# Covering an exposed sheet on a bacterial 8-oxodGTPase

How does a small helical protein hold on to a surface that is greasy in the middle and charged around the edge? This site on a bacterial 8-oxodGTP nucleoside triphosphatase offers aromatic side chains on a sheet, bordered by a short helix and by both acids and bases. An 87-residue minibinder meets it with helix 3, helix 4 and the loop between them. Every structure and binding effect here is a computed estimate, with nothing measured.

Target sequence: MKKRIEATLIYLMDNDQVLMLERVKKQGDIHIGKWNGLGGKVELGESIKKCAIRELKEESGLSAEYFDFAGHITFPGFDKHGNDWSVYVFRAYGPSGEMIECDEGELSWVSRDDILSLNLWEGDKHFIPYVLSNKTFFGEFCYQSGELSSYTLDFADYLSGKDLN

Starting binder: MSEEEKEILKEVEELLEEILEGPENAEEVSELIERLLEKMEELLKKGGSKEEAAKILSRIIRYLSNSAEFFGDAMERVIKFFRKLRR

Structure prediction before any mutation:
Amino acid sequence: MKKRIEATLIYLMDNDQVLMLERVKKQGDIHIGKWNGLGGKVELGESIKKCAIRELKEESGLSAEYFDFAGHITFPGFDKHGNDWSVYVFRAYGPSGEMIECDEGELSWVSRDDILSLNLWEGDKHFIPYVLSNKTFFGEFCYQSGELSSYTLDFADYLSGKDLN
Amino acid sequence: MSEEEKEILKEVEELLEEILEGPENAEEVSELIERLLEKMEELLKKGGSKEEAAKILSRIIRYLSNSAEFFGDAMERVIKFFRKLRR
């Protein structure tokens, strides 16, 4: 039976730096060597925003003063079970607390100018510029055997905070 | 704009206002959103403006993203409708 997995992806901002996770600690991790934002699966009965808050805290030890919805992306048939993934993307600001070691890999503050030079999933290279430019985006990214095979990506200027107010 | 279009648009705008007033629970918000999307579909079939529809949906998306009780089901329905307009 095919499932839809709901998840969050968080890019925590501190001035010109973004908290990124280099996936280097888990053996057998398909993300090994890749850099990601922080995130994880939504739990039963948990709201999307509560999930984003929880995942940021669990993975980094940090809290954020403010979460801004950045976009929504889907990954049809992404995992080994053929499940679809539905991912809600947030920008987060005003970090506080003490950063912990993450079991998933190594956390690093990366300059905005350096993010696209990281070893990213190919699809991430397409939507991360919108995260960094405060645009709201909606996309679908199809991978086959770890390779991006096709994608769609839309953005909406009138969804930005400036345009709505 | 025909009289039918004007009446449907008025219903959509009333539903939008009700959503943005922040009903007390997620089920109420979801029901209002479903009704709004149904009326929006009817309006577009009668030649209503895709740009006006996109503006209305954008306001709902922004409201939902700021809600403490934001759940994926309602948001996903609005996003799917929005993306359909953009094609």

Each mutant is compared with the working design, the best so far. Replacements are always in the binder.

## The loop and its flanks

Gly72 hydrogen-bonds through its backbone to the target's Tyr88. Would Gly72 to Tyr be expected to raise or lower binding? Lower it, most likely. The ring lies against the target's Glu6, Ile48 and Tyr88, but the hydrogen bond disappears. Perhaps this turn needs glycine's small size or flexibility.

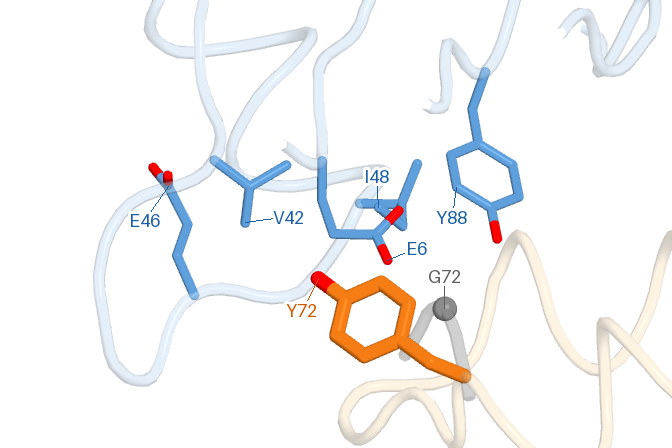
Gly72 to Tyr near the target's Glu6, Ile48 and Tyr88, with the old residue gray, the new one orange and the target's residues blue. In every panel, a dashed line is a polar contact in that particular model; some don't hold up in repeat predictions, and the text doesn't count them.

Ser67, also in the loop, has no lasting contact with the target. Does Ser67 to Gln reduce predicted binding? Yes, it does. The mutant gains a backbone hydrogen bond to the target's Ser47, which leaves the decline unexplained.

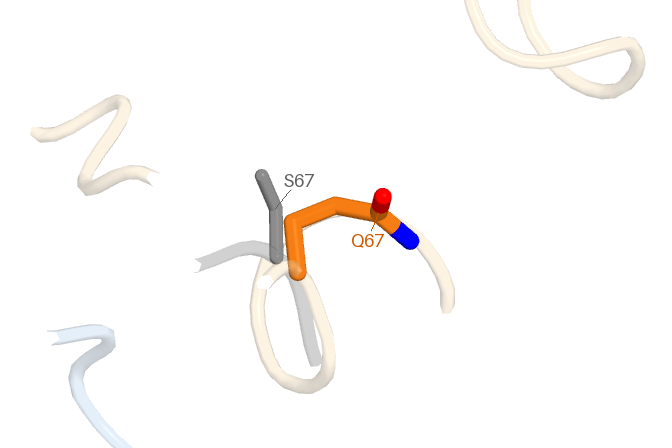
Ser67 to Gln, with the old binder laid onto the new pose and no target residue near enough to draw.

The binder's Arg62 hydrogen-bonds to the target's Ser160 backbone, Glu69 grazes the target's Ser47, and Glu76 pairs with the target's Arg4 while sitting near its Glu6. So if I introduce Arg62 to Glu, Glu69 to Lys and Glu76 to Lys, does predicted binding go down? Yes, it drops. Glu62 and Lys76 form salt bridges to the target's Lys162 and Glu6, but the binder shifts, and Gly72 and Met75 lose the target's Tyr88. The new pairs may not repay that loss, though no single replacement can be blamed.

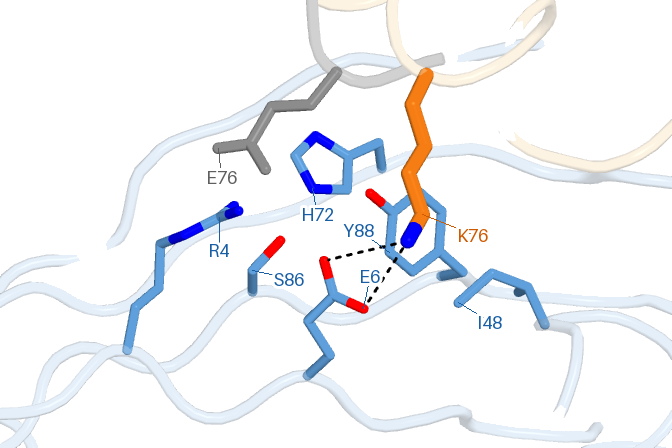
Glu76 to Lys among the target's Arg4, Glu6, Ile48 and His72.

## Over the target's sheet

Met75, in helix 4, rests on the target's Phe69 and Tyr88. Up, down or flat: what is predicted for Met75 to Trp? Down. Tryptophan also reaches the target's Ile48, but the binder moves, losing Gly72's hydrogen bond and Arg83's contact with the target's Phe138. The rigid ring probably fits less well than a flexible methionine.

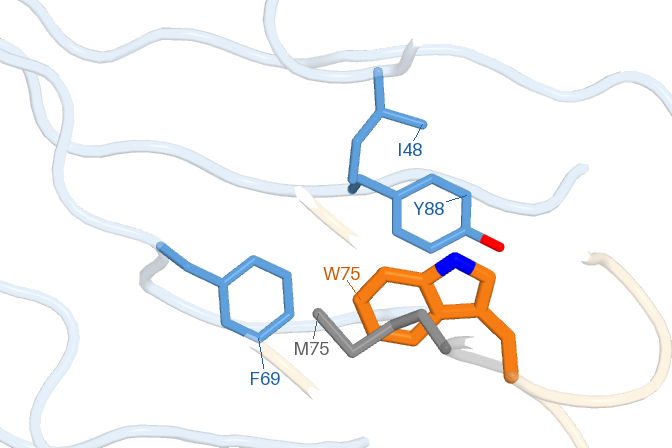
Met75 to Trp beside the target's Ile48, Phe69 and Tyr88.

Ile79 sits against the target's His72 and Phe138, while Arg83 touches that phenylalanine and bonds to the target's Thr152 and Asp154. Should Ile79 to Phe with Arg83 to Glu raise or lower modelled binding? Lower it, and by a lot. No reliable bound arrangement emerges. Crowding at 79 and an acid facing the target's Asp154 are both plausible causes.

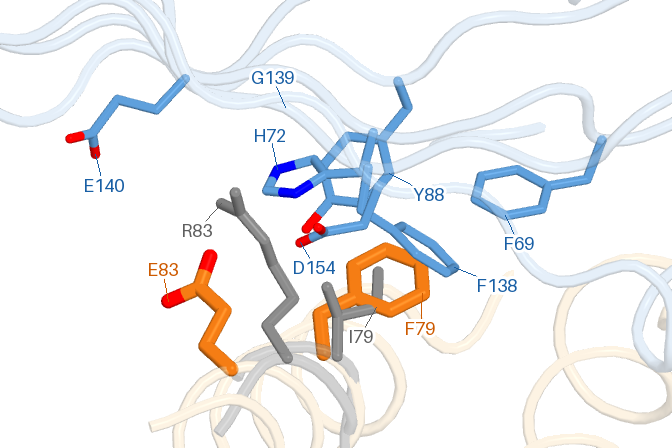
Ile79 to Phe and Arg83 to Glu, laid onto the earlier pose near the target's His72, Phe138 and Asp154.

Ser65, in helix 3, touches the target's Phe69. Does Ser65 to Phe reduce predicted binding? Yes. The ring spreads across the target's Lys49, Phe67, Asp68, Phe69 and Phe90, yet the binder's Met75 comes away from Phe69. A large side chain here may gain contacts at its neighbours' expense.

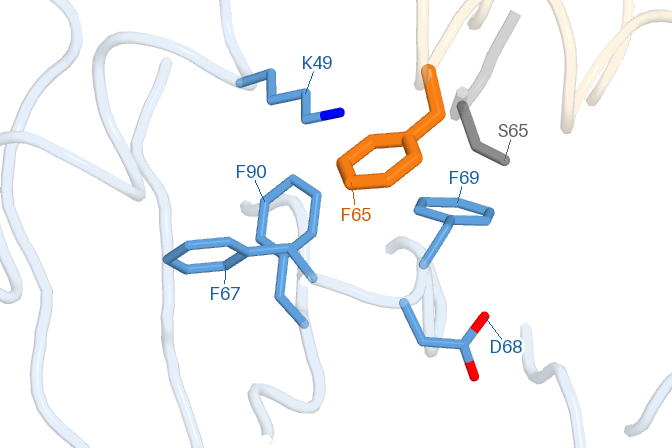
Ser65 to Phe against the target's Lys49, Phe67, Phe69 and Phe90.

## Where helix 3 meets the loop

Asn66 only brushes the target's Lys49, and Ala68 its Ser47 and Lys50. If I introduce Asn66 to Glu and Ala68 to Glu, does predicted binding go down? No, it goes up, and this mutant becomes the working design. Glu68 forms a salt bridge with the target's Lys50, while Glu66 still hardly meets Lys49. Acids plausibly suit this basic helix, although their separate contributions are unknown.

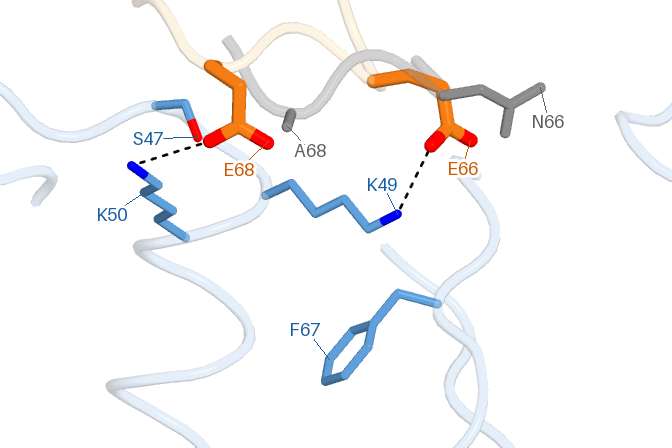
Asn66 to Glu and Ala68 to Glu near the target's Ser47, Lys49 and Lys50.

Return to Ser65, still against the target's Phe69. Is the prediction for Ser65 to Ala up, down or flat? Up, so alanine is carried forward. It touches the target's Phe69 and Phe90, and the binder resettles. Arg62 gains hydrogen bonds to the target's Thr136 and Phe69 backbone, and the Glu66 backbone bonds to its Lys49, though Glu68's salt bridge is lost. Alanine probably suits a tight, nonpolar spot better than either a hydroxyl or a bulky ring.

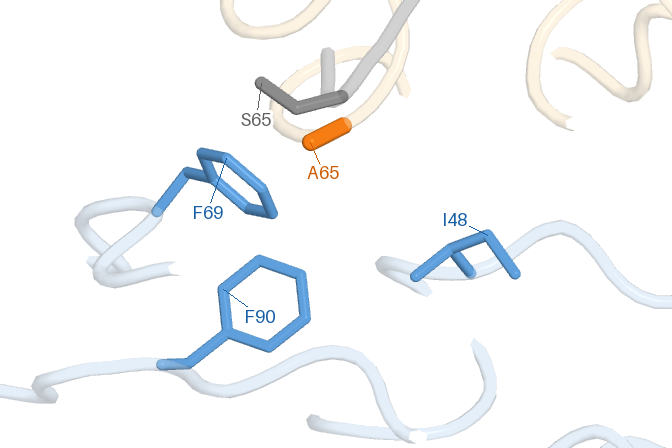
Ser65 to Ala beside the target's Ile48, Phe69 and Phe90.

## Helix 4 and the aromatic patch

Arg83 now hydrogen-bonds to the target's His72 and to the backbone of His72 and Gly139. Would Arg83 to Lys be expected to raise or lower binding? Lower it sharply. Lysine rests on the target's Phe138 without those bonds, and the binder shifts, breaking backbone hydrogen bonds from Glu66 and Glu68. In this setting, arginine's ability to bond in several directions seems to matter beyond its charge.

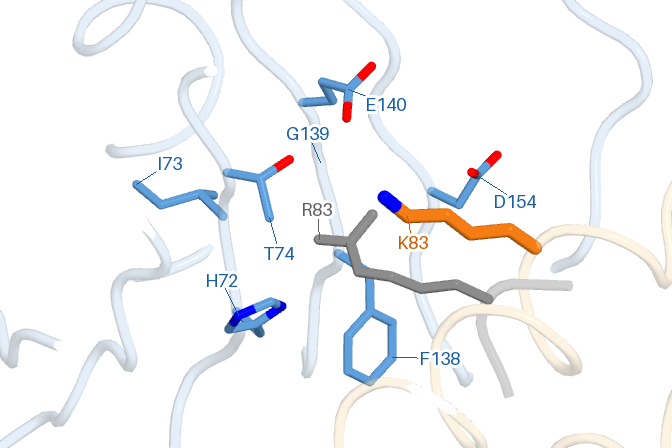
Arg83 to Lys near the target's His72, Phe138 and Gly139.

Ser58 touches the target's Leu159, Glu76 still pairs with its Arg4 close to Glu6, and Phe82 lies on its Phe138. Do Ser58 to Phe, Glu76 to Lys and Phe82 to Tyr together reduce predicted binding? No, they increase it, and all three enter the working design. Phe58 nestles among the target's Thr136, Phe138, Ala156 and Tyr158, Lys76 lies against its Glu6, and Tyr82 keeps Phe138. Burying more nonpolar surface and removing a repulsion could both help, but the credit cannot be divided.

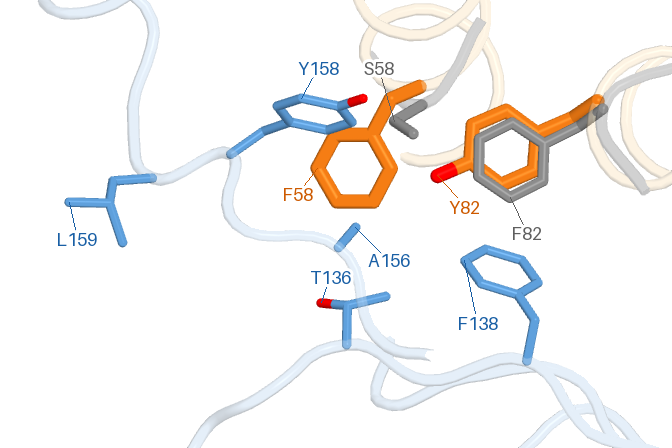
Ser58 to Phe and Phe82 to Tyr around the target's Thr136, Phe138, Ala156 and Tyr158.

With Lys76 against the target's Glu6, if I introduce Lys76 to Tyr, does predicted binding go down? No, it holds about steady, and lysine stays. Tyrosine meets the target's Arg4, His72 and Ser86, and the binder's Asp73 pairs with Arg4, while Arg83 lets go of His72. Gains and losses may cancel, and a positive charge at 76 looks optional.

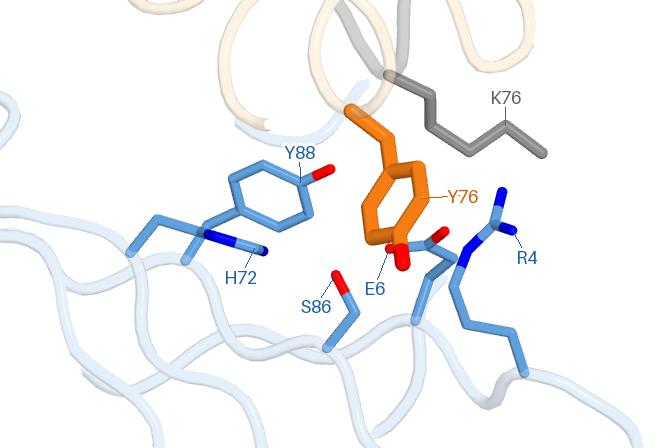
Lys76 to Tyr among the target's Arg4, Glu6, His72 and Ser86.

## The loop, the centre and the periphery

In the working design, Gly72 has no persistent target contact. Up, down or flat: what is predicted for Gly72 to Val? Down. Valine touches the target's Ile48, while the binder's Glu68 slips off the target's Ile53. With no hydrogen bond left to lose at 72, this result and the tyrosine one suggest that the loop's shape depends on glycine.

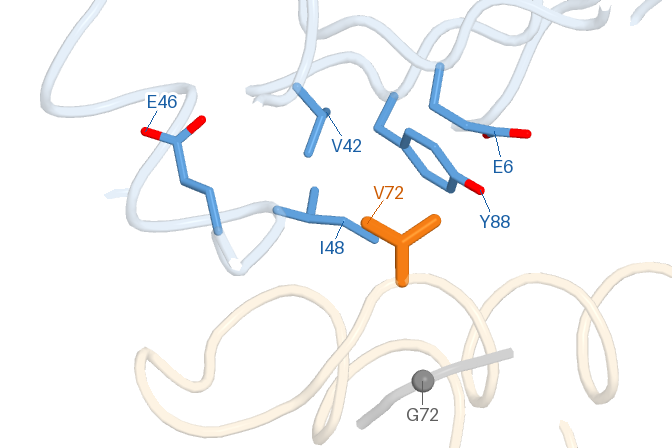
Gly72 to Val near the target's Ile48 and Tyr88, with the old binder laid onto the new pose.

Glu17, in helix 1, makes no regular contact with the target. Is Glu17 to Arg expected to raise or lower binding? Lower it, most likely. Arginine makes none either. The binder's Phe71 gains the target's Ile48, Phe69 and Phe90, while Phe58 loses its Phe138 and Glu66 its Lys49. The contacts do not explain how this replacement acts.

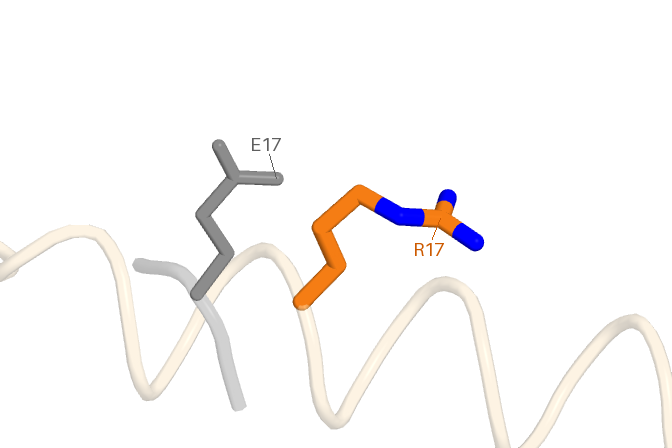
Glu17 to Arg, with no target residue near enough to draw.

Met75 now lies on the target's Ile48 and Tyr88. In this setting, does Met75 to Trp reduce predicted binding? Yes, greatly. Tryptophan keeps both partners and adds the target's Phe69, so the contacts alone do not account for the fall. As before, its bulk is a reasonable suspect.

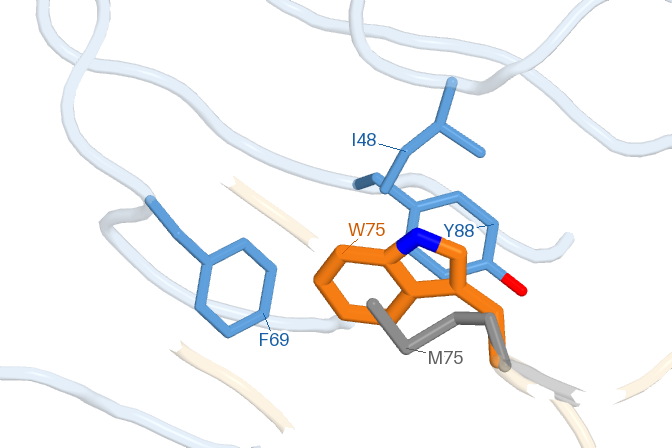
Met75 to Trp against the target's Ile48, Phe69 and Tyr88.

The binder's Glu69 just skims the target's Ser47. If I introduce Glu69 to Gln, does predicted binding drop? No, it is roughly unchanged, and glutamate stays. Glutamine makes the same faint contact, so this charge probably contributes little.

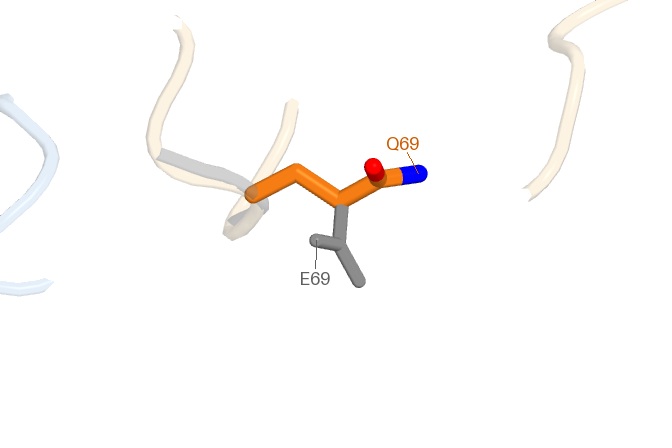
Glu69 to Gln, with no target residue near enough to draw.

Lys55 touches the target's Tyr158, Lys76 its Glu6, and Arg83 its His72, Phe138 and Gly139. Is the prediction for Lys55 to Arg, Lys76 to Tyr and Arg83 to Lys up, down or flat? About flat, so the working design stands. Arg55 keeps the target's Tyr158, and Tyr76 again meets its Arg4, His72 and Ser86. This time Lys83 does hydrogen-bond to the target's His72 and Gly139, which may be why it is tolerated, although its companions could be compensating.

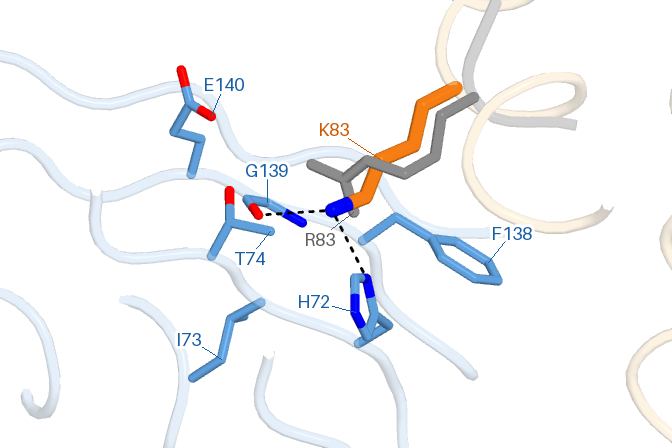
Arg83 to Lys beside the target's His72, Phe138 and Gly139.

## What the target asks of a binder

The best design carries Ser58 to Phe, Ser65 to Ala, Asn66 to Glu, Ala68 to Glu, Glu76 to Lys and Phe82 to Tyr. It is predicted to bind far better than the start, with a confidently modelled interface.

Final binder: MSEEEKEILKEVEELLEEILEGPENAEEVSELIERLLEKMEELLKKGGSKEEAAKILFRIIRYLAESEEFFGDAMKRVIKFYRKLRR

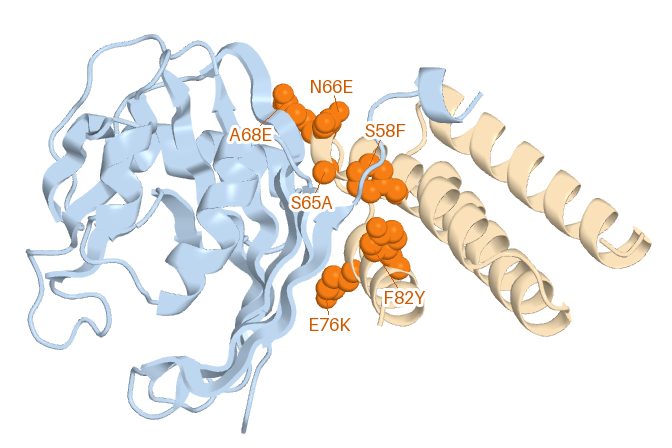
The final complex, with the target pale blue, the binder pale orange and side chains that differ from the start as orange spheres.

The predictions favor a closely fitted nonpolar centre: a small alanine at binder position 65 against the target's Phe69, Ile61 beside it, and Met75 and Ile79 over the target's Tyr88. Aromatic side chains at 58 and 82 sit well by the target's Phe138, though they were only changed as part of a group.

Around the edge, they favor acids at 66 and 68 facing the target's lysines, and a hydrogen-bond donor at 83 that reaches its His72 and Gly139, with arginine the safer choice. The binder's Arg62 and Arg86 pair with the target's Asp68 and Asp154. Position 76 accepts lysine or tyrosine, and 69 glutamate or glutamine.

The predictions go against bulky rings at 65 and 75, against giving up Gly72, and against combining Phe79 with Glu83. Gln67 and Arg17 also fare worse, for unclear reasons. On this surface, a side chain that touches more of the target often lowers predicted binding, so each needs to match the room available.